The target is Cas2, a CRISPR-associated endoribonuclease from a protein family that helps microbes acquire new spacers. Its binding site is a set of strands with neighbouring loops and a helical flank, and the binder is a helical miniprotein of 70 residues. Every structure and binding effect described here is computed from a model of the complex, not measured.

Target sequence: MQVLLIYDIPSDRLRNRVADLCLDYGLERIQYSAFAGELQRTHQEELMLRIKKRLGKQPGDVRLVPICQRDWMARLERLKPTGGDRPAPGTSPMSGRRGRRG

Starting binder sequence: MTNREWAERIFARADRLAESGKASRRAVMQVRQAAALILLLGIPLPREPETDEELIRLAREYVEEWERRQ

Modelled complex:
Amino acid sequence: MQVLLIYDIPSDRLRNRVADLCLDYGLERIQYSAFAGELQRTHQEELMLRIKKRLGKQPGDVRLVPICQRDWMARLERLKPTGGDRPAPGTSPMSGRRGRRG
Amino acid sequence: MTNREWAERIFARADRLAESGKASRRAVMQVRQAAALILLLGIPLPREPETDEELIRLAREYVEEWERRQ
Repeated sequence: MQVLLIYDIPSDRLRNRVADLCLDYGLERIQYSAFAGELQRTHQEELMLRIKKRLGKQPGDVRLVPICQRDWMARLERLKPTGGDRPAPGTSPMSGRRGRRG
Repeated sequence: MTNREWAERIFARADRLAESGKASRRAVMQVRQAAALILLLGIPLPREPETDEELIRLAREYVEEWERRQ
């Protein structure tokens, strides 16, 4: 299951700890305040509990939202390395690009 | 303007909203969520918001529409 995790955490130290937790669970940073990736439901629940524990009473907000398969597949199609815009289905020129980073 | 550039501008506006104290934390989080979705989905806001109030409204509508389709 694919997820988006976003946060607004004023403390730099606490924000870095939360980012480290996201990385430990295999999420990829997509922006300074946002992570995304595949995470099973039990691990989603565990991650959010650990984040809330780290936040404690300090100011901060964290939201984890599921991304449906359709939206996630559209993202993967946009990231394909084609040397141009979106290719037509079934005509992907994969050999023209190197690497998994896009 | 690319979708990444769009999303980054909206993230930056969310940061300024949070610093200003003029918007609730909930509103700031909705703007961040909209920016993240723009980055992931490649579908921008329907227009460039001219004011912070319009930004918040457009982001809320964007997120609510997206949630309806989940």

The target's strands present nonpolar L4, I6, I30 and V65, bordered by charged D8, D61 and R63 and by polar Q31. Its helical flank includes D71, W72, R75 and R78. In the starting model, the binder's second helix lies across the strands, the first helix meets the target's Q31, and the third reaches the region around its D71. Each candidate is built on the best design so far and compared with it.

Provided F11H is present, the binder's hold on the target is predicted to tighten. Phenylalanine at this first-helix position packs only against the target's Q31, whereas histidine also reaches Y32 and S33. Elsewhere, the backbones of binder A7 and A36 gain hydrogen bonds to target Q31, and binder R25 gains a salt bridge with target D61. The benefit may come from this broader settling of the interface as much as from the smaller, more polar ring. F11H is carried forward.

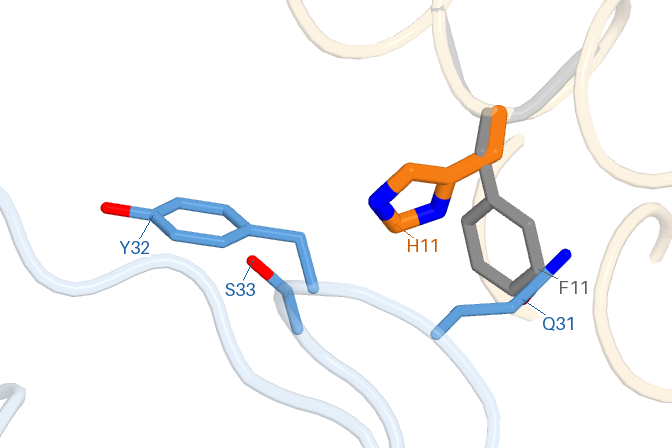
F11H beside the target's Q31, Y32 and S33, with the old side chain in gray, the new one in orange and target residues in blue. Each close-up shows one of several predicted models, with close polar atoms joined by dashes; the description keeps to bonds found in a majority of the models.

The modelled interaction of the E8Q variant loses strength against the best design so far. The first-helix glutamate only grazes the target's Q31, and glutamine makes no lasting contact. Removing the charge could affect the helix or its electrostatics, but so faint a contact does little to explain the loss.

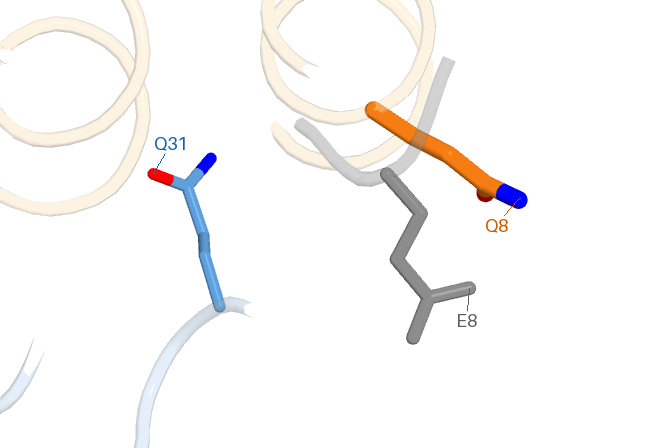
E8Q beside the target's Q31.

If Q33N is introduced into the binder, predicted binding weakens sharply. Glutamine on the second helix packs against the target's I6 and hydrogen-bonds to R63, while the asparagine variant cannot be placed reliably. Asparagine has less nonpolar surface and is less comfortable in a helix, either of which could hurt over these strands.

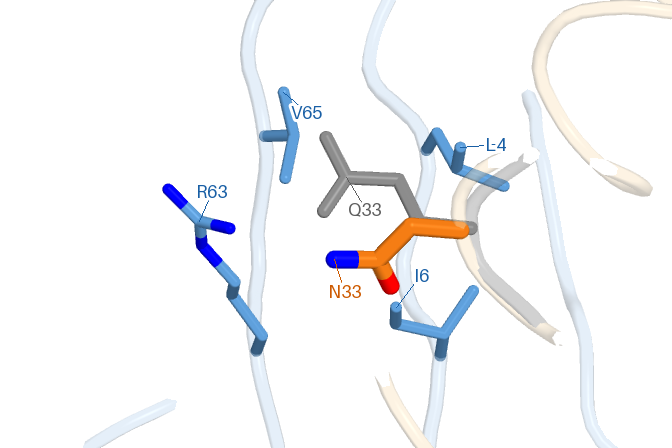
Q33N overlaid on the earlier pose, with the target's L4, I6, R63 and V65.

The L40F variant is expected to be a much worse binder than the best design so far. Leucine near the end of the second helix nestles among the target's L4, I30, A36 and W72. With phenylalanine, no trustworthy arrangement of the complex emerges. Both side chains are hydrophobic, so the likely problem is a rigid ring too large for the space.

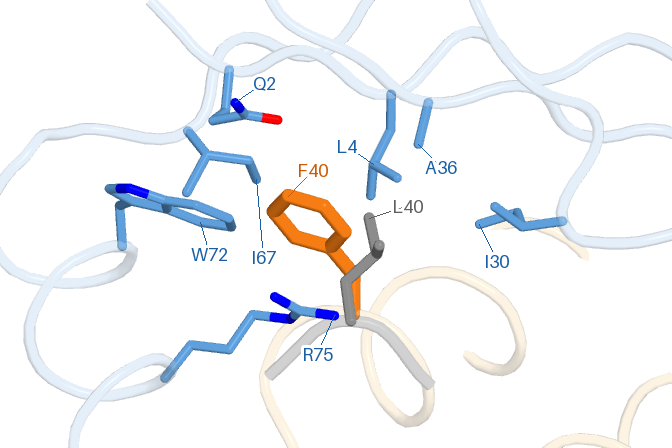
L40F among the target's Q2, L4, I30, A36, I67, W72 and R75.

The computed binding call for L41V is a loss. Leucine and valine both hydrogen-bond to the target's R78 through the backbone, but the surroundings change. Binder H11 and L39 gain hydrogen bonds to target S33 and R78, respectively, while binder A36 loses its bond to Q31 and L39 leaves I30. Valine branches close to the backbone and may unsettle the end of the second helix.

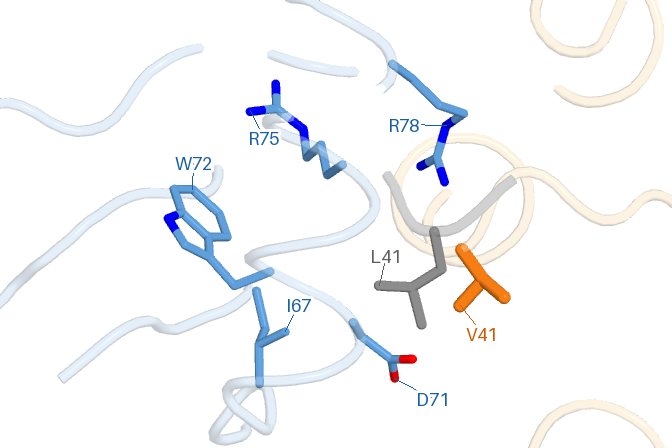
L41V near the target's I67, D71, W72, R75 and R78.

The binder bearing M1H is predicted to perform like the best design so far. Neither side chain at the binder's N-terminus keeps contact with the target. Binder H11 picks up a hydrogen bond to the backbone of target Y32, without an evident benefit, and the substitution is not kept.

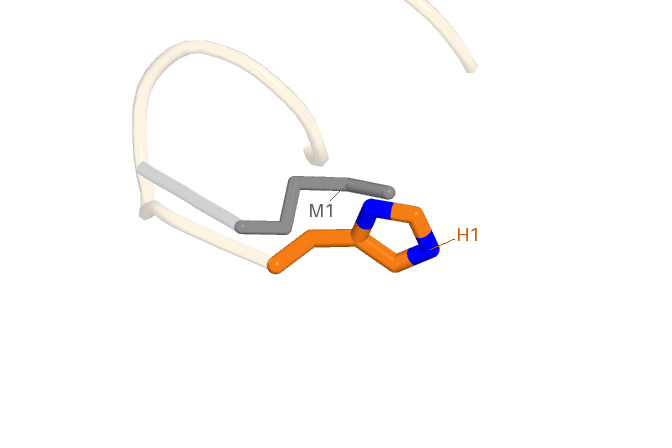
M1H, with no target residue close enough to be drawn.

With L39N present, the binder's hold is expected to loosen. Leucine on the second helix packs against the target's I30 and Q31. Asparagine still meets Q31 and hydrogen-bonds to the backbone of I30, but no longer packs on that residue, and binder L40 loses contact with target L4. A new polar bond apparently cannot repay the lost hydrophobic packing.

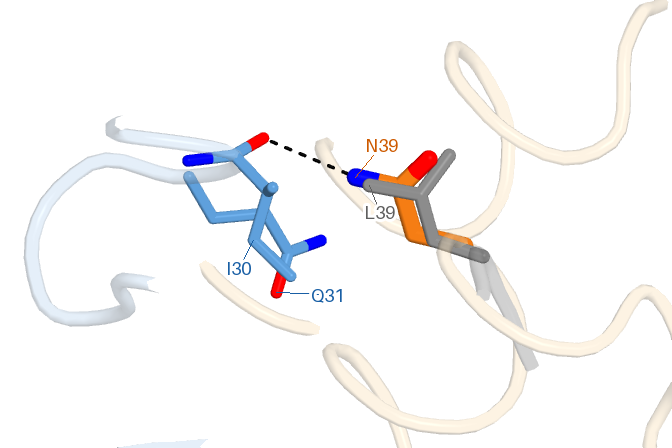
L39N beside the target's I30 and Q31.

The predicted interaction of the R32E variant is far weaker than that of the best design so far. The second-helix arginine forms a salt bridge with the target's D8 and packs against S33, whereas glutamate merely brushes I6, Y7 and S33. Reversing the charge removes the bridge and probably introduces repulsion from D8.

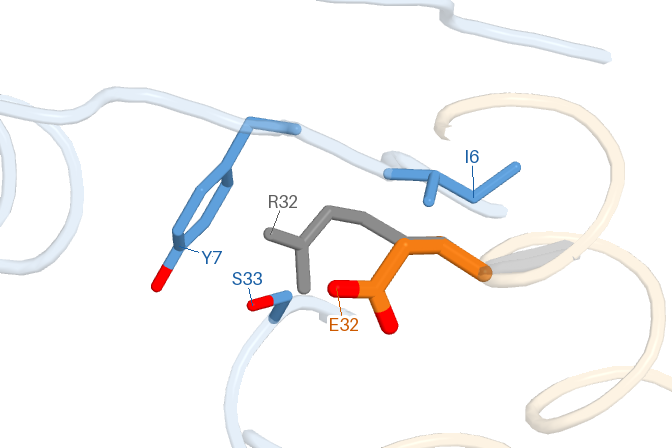
R32E near the target's I6, Y7 and S33.

If L37K is introduced, modelled binding weakens greatly. Leucine on the second helix rests against the target's L4, and the lysine variant finds no dependable binding position. A likely cause is the cost of taking a charged group out of water and pressing it against a nonpolar surface.

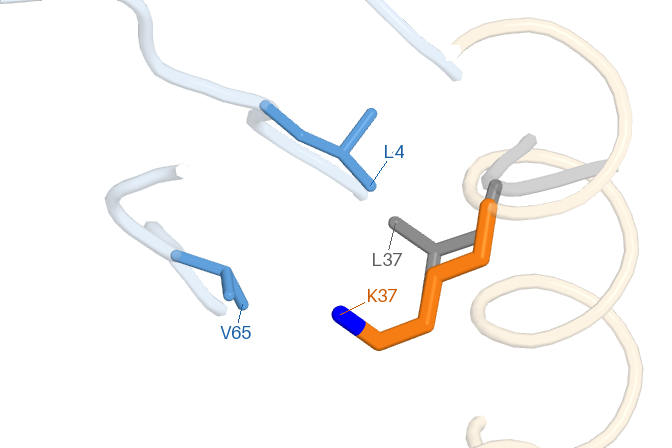
L37K overlaid on the earlier pose, with the target's L4 and V65.

The R9F variant is predicted to bind less well than the best design so far. Neither arginine nor phenylalanine at this first-helix position touches the target consistently, so the contacts leave the result unexplained.

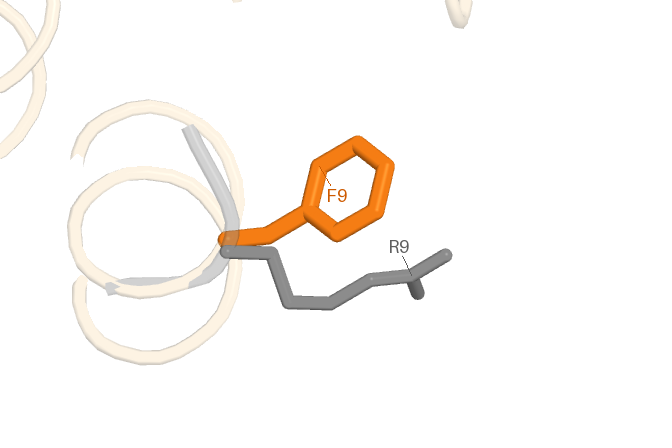
R9F, with no target residue close enough to be drawn.

For N3T+A18E+L41I+E67I, the computed call is a large loss. Beforehand, binder N3 and A18 lightly touch the target's L79 and D8, the L41 backbone bonds to R78, and E67 on the third helix forms a salt bridge with R63. Afterwards, the complex cannot be modelled with confidence. An acid near D8, a removed salt bridge and another residue at binder position 41 that branches near the backbone are all plausible liabilities, but none can be singled out.

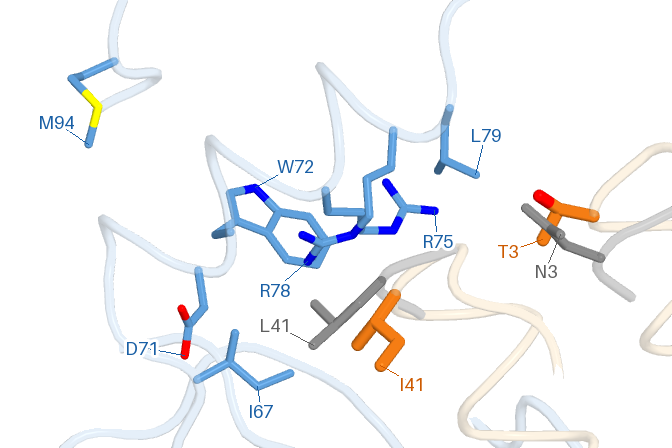
L41I and N3T, with the target's I67, D71, W72, R75, R78, L79 and M94.

The binder bearing W6Q+H11F+A36G+I43V is predicted to outperform the best design so far. Binder position 6 stays clear of the target. The restored F11 packs against target Q31 and A34, replacing histidine's contacts with Y32 and S33. Binder A36 packs on target L4 and bonds to Q31, while glycine only skims L4. In the following loop, the change from isoleucine to valine trades packing on target R78 for a faint touch on L76.

The binder also shifts as a whole. Its R25 gains packing and a salt bridge with target D8, and its Q33 reaches V65, while its A7 and L39 lose contacts with Q31 and its L40 leaves I30. Removing the methyl group at binder position 36 may permit this new seating, though no substitution can be credited alone. All four are carried forward.

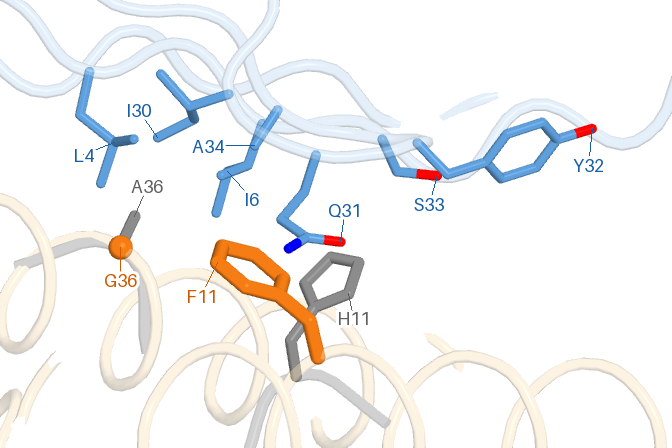
H11F and A36G, with the target's L4, I6, I30, Q31, Y32, S33 and A34.

With F11L+M29I+R32K+E65D present, the predicted hold loosens drastically, and no reliable placement remains. Before these changes, binder F11 meets target Q31 and A34, and M29 on the second helix spans I6, Y7, D8, D61, V62 and R63. Binder R32 packs on target I6 and S33, bonds to the Y7 backbone and pairs with D8, while E65 makes no persistent contact. Isoleucine lacks methionine's flexible reach, and lysine offers fewer hydrogen-bond donors than arginine, but the cause cannot be isolated.

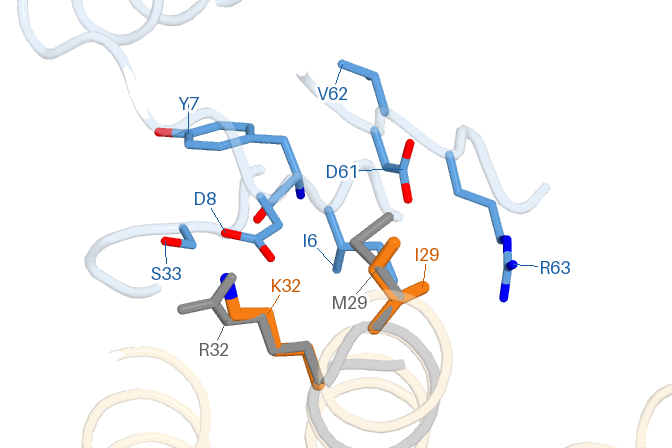
M29I and R32K overlaid on the earlier pose, with the target's I6, Y7, D8, S33, D61, V62 and R63.

The modelled interaction of the Q33L variant gains strength over the best design so far. Glutamine packs on the target's I6 and V65 and hydrogen-bonds to R63, whereas leucine packs on V65 and R63 without that bond. Binder L40 and V43 gain packing on target I30 and R78, although binder L37 leaves I67 and binder R69 loses a salt bridge with D71. Leucine and asparagine are similar in size, so their opposite outcomes suggest that nonpolar surface and helix compatibility matter more here than the hydrogen bond. Q33L is carried forward.

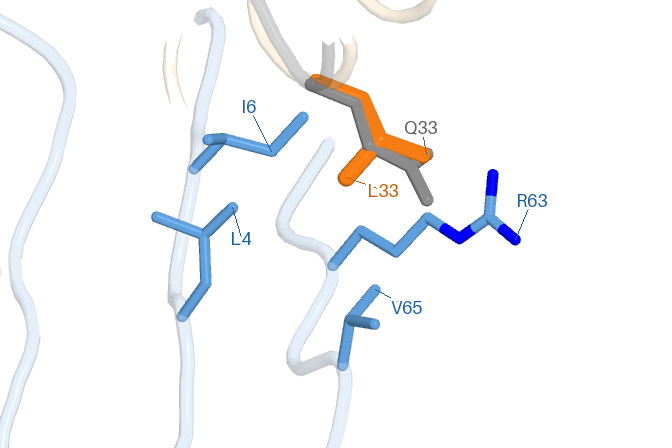
Q33L among the target's L4, I6, R63 and V65.

If F11W+A18V+R25A+M29V is introduced, binding is expected to weaken severely, with no credible model of the complex. The substitutions enlarge the binder's ring at target Q31 and A34 and add bulk near D8. They also remove the arginine that engages target D8 and D61 and shorten the widely connected methionine. Crowding and lost contacts could both contribute.

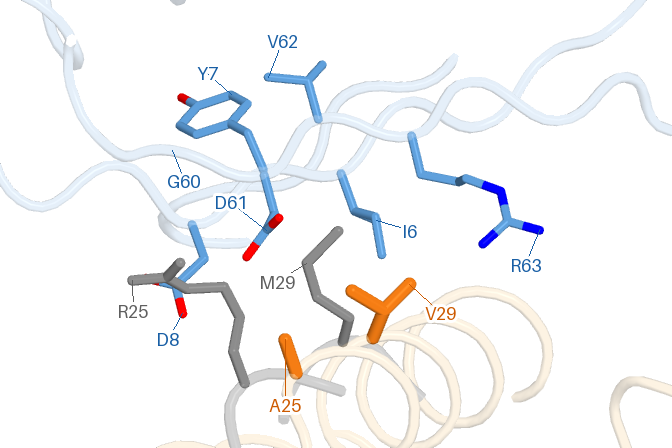
M29V and R25A, with the target's I6, Y7, D8, G60, D61, V62 and R63.

The L39Y variant is predicted to be about as good a binder as the best design so far. Tyrosine packs on the target's I30, as leucine does. Binder D15 gains a hydrogen bond to target Q31, while binder L40 loses its packing on I30. This position seems to have room for a ring, but the substitution brings no advantage and is not kept.

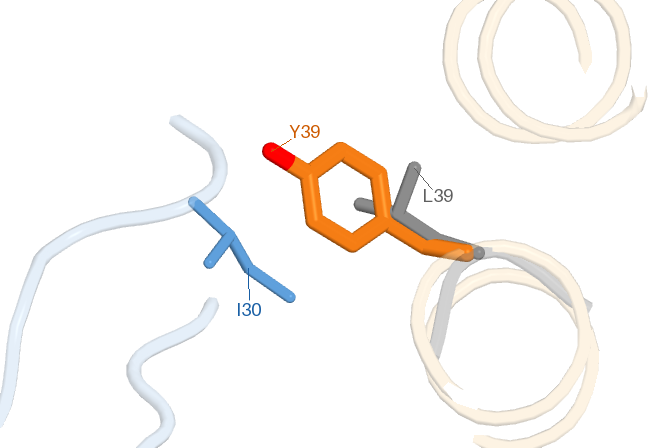
L39Y beside the target's I30.

The best design overall carries W6Q+Q33L+A36G+I43V, with position 11 back at its original phenylalanine. Its interface is modelled with confidence, and it is predicted to bind far better than the starting design.

Final binder sequence: MTNREQAERIFARADRLAESGKASRRAVMQVRLAAGLILLLGVPLPREPETDEELIRLAREYVEEWERRQ

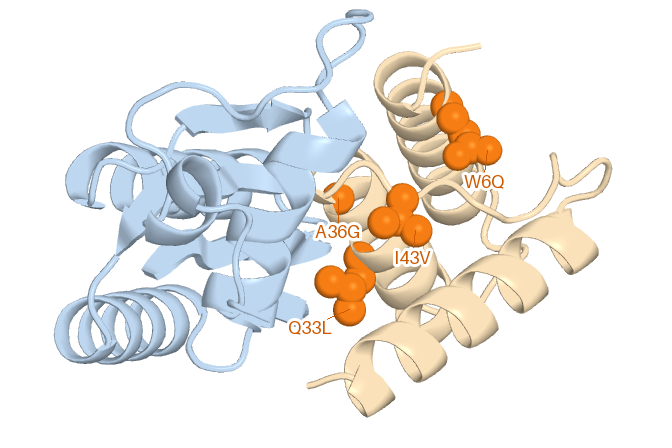
The final complex, with the target in pale blue, the binder in pale orange and side chains that differ from the start as orange spheres.

For this target, the predictions favor a helix that lays a nonpolar face across the strands. Leucines at binder positions 33, 37 and 40 cover target V65, L4, I30 and A36, while leucine or tyrosine at 39 packs on I30. Flexible M29 spans adjacent strands, although it is never changed alone. At the acidic edge, the models favor binder R32 against target D8, supported by R25.

Around this core, binder F11 meets target Q31 and A34, and histidine also suits that position in the earlier pose. Binder L41 and V43 engage the helical flank, E67 pairs with target R63, and W66 and Q70 bond to target D71. Glycine at binder position 36 is favored only as part of a combination.

The predictions argue against an acid at binder position 32, asparagine at 33 or 39, lysine at 37, phenylalanine at 40 and valine at 41. Even positions with little or no target contact call for care, since both E8Q and R9F lower predicted binding.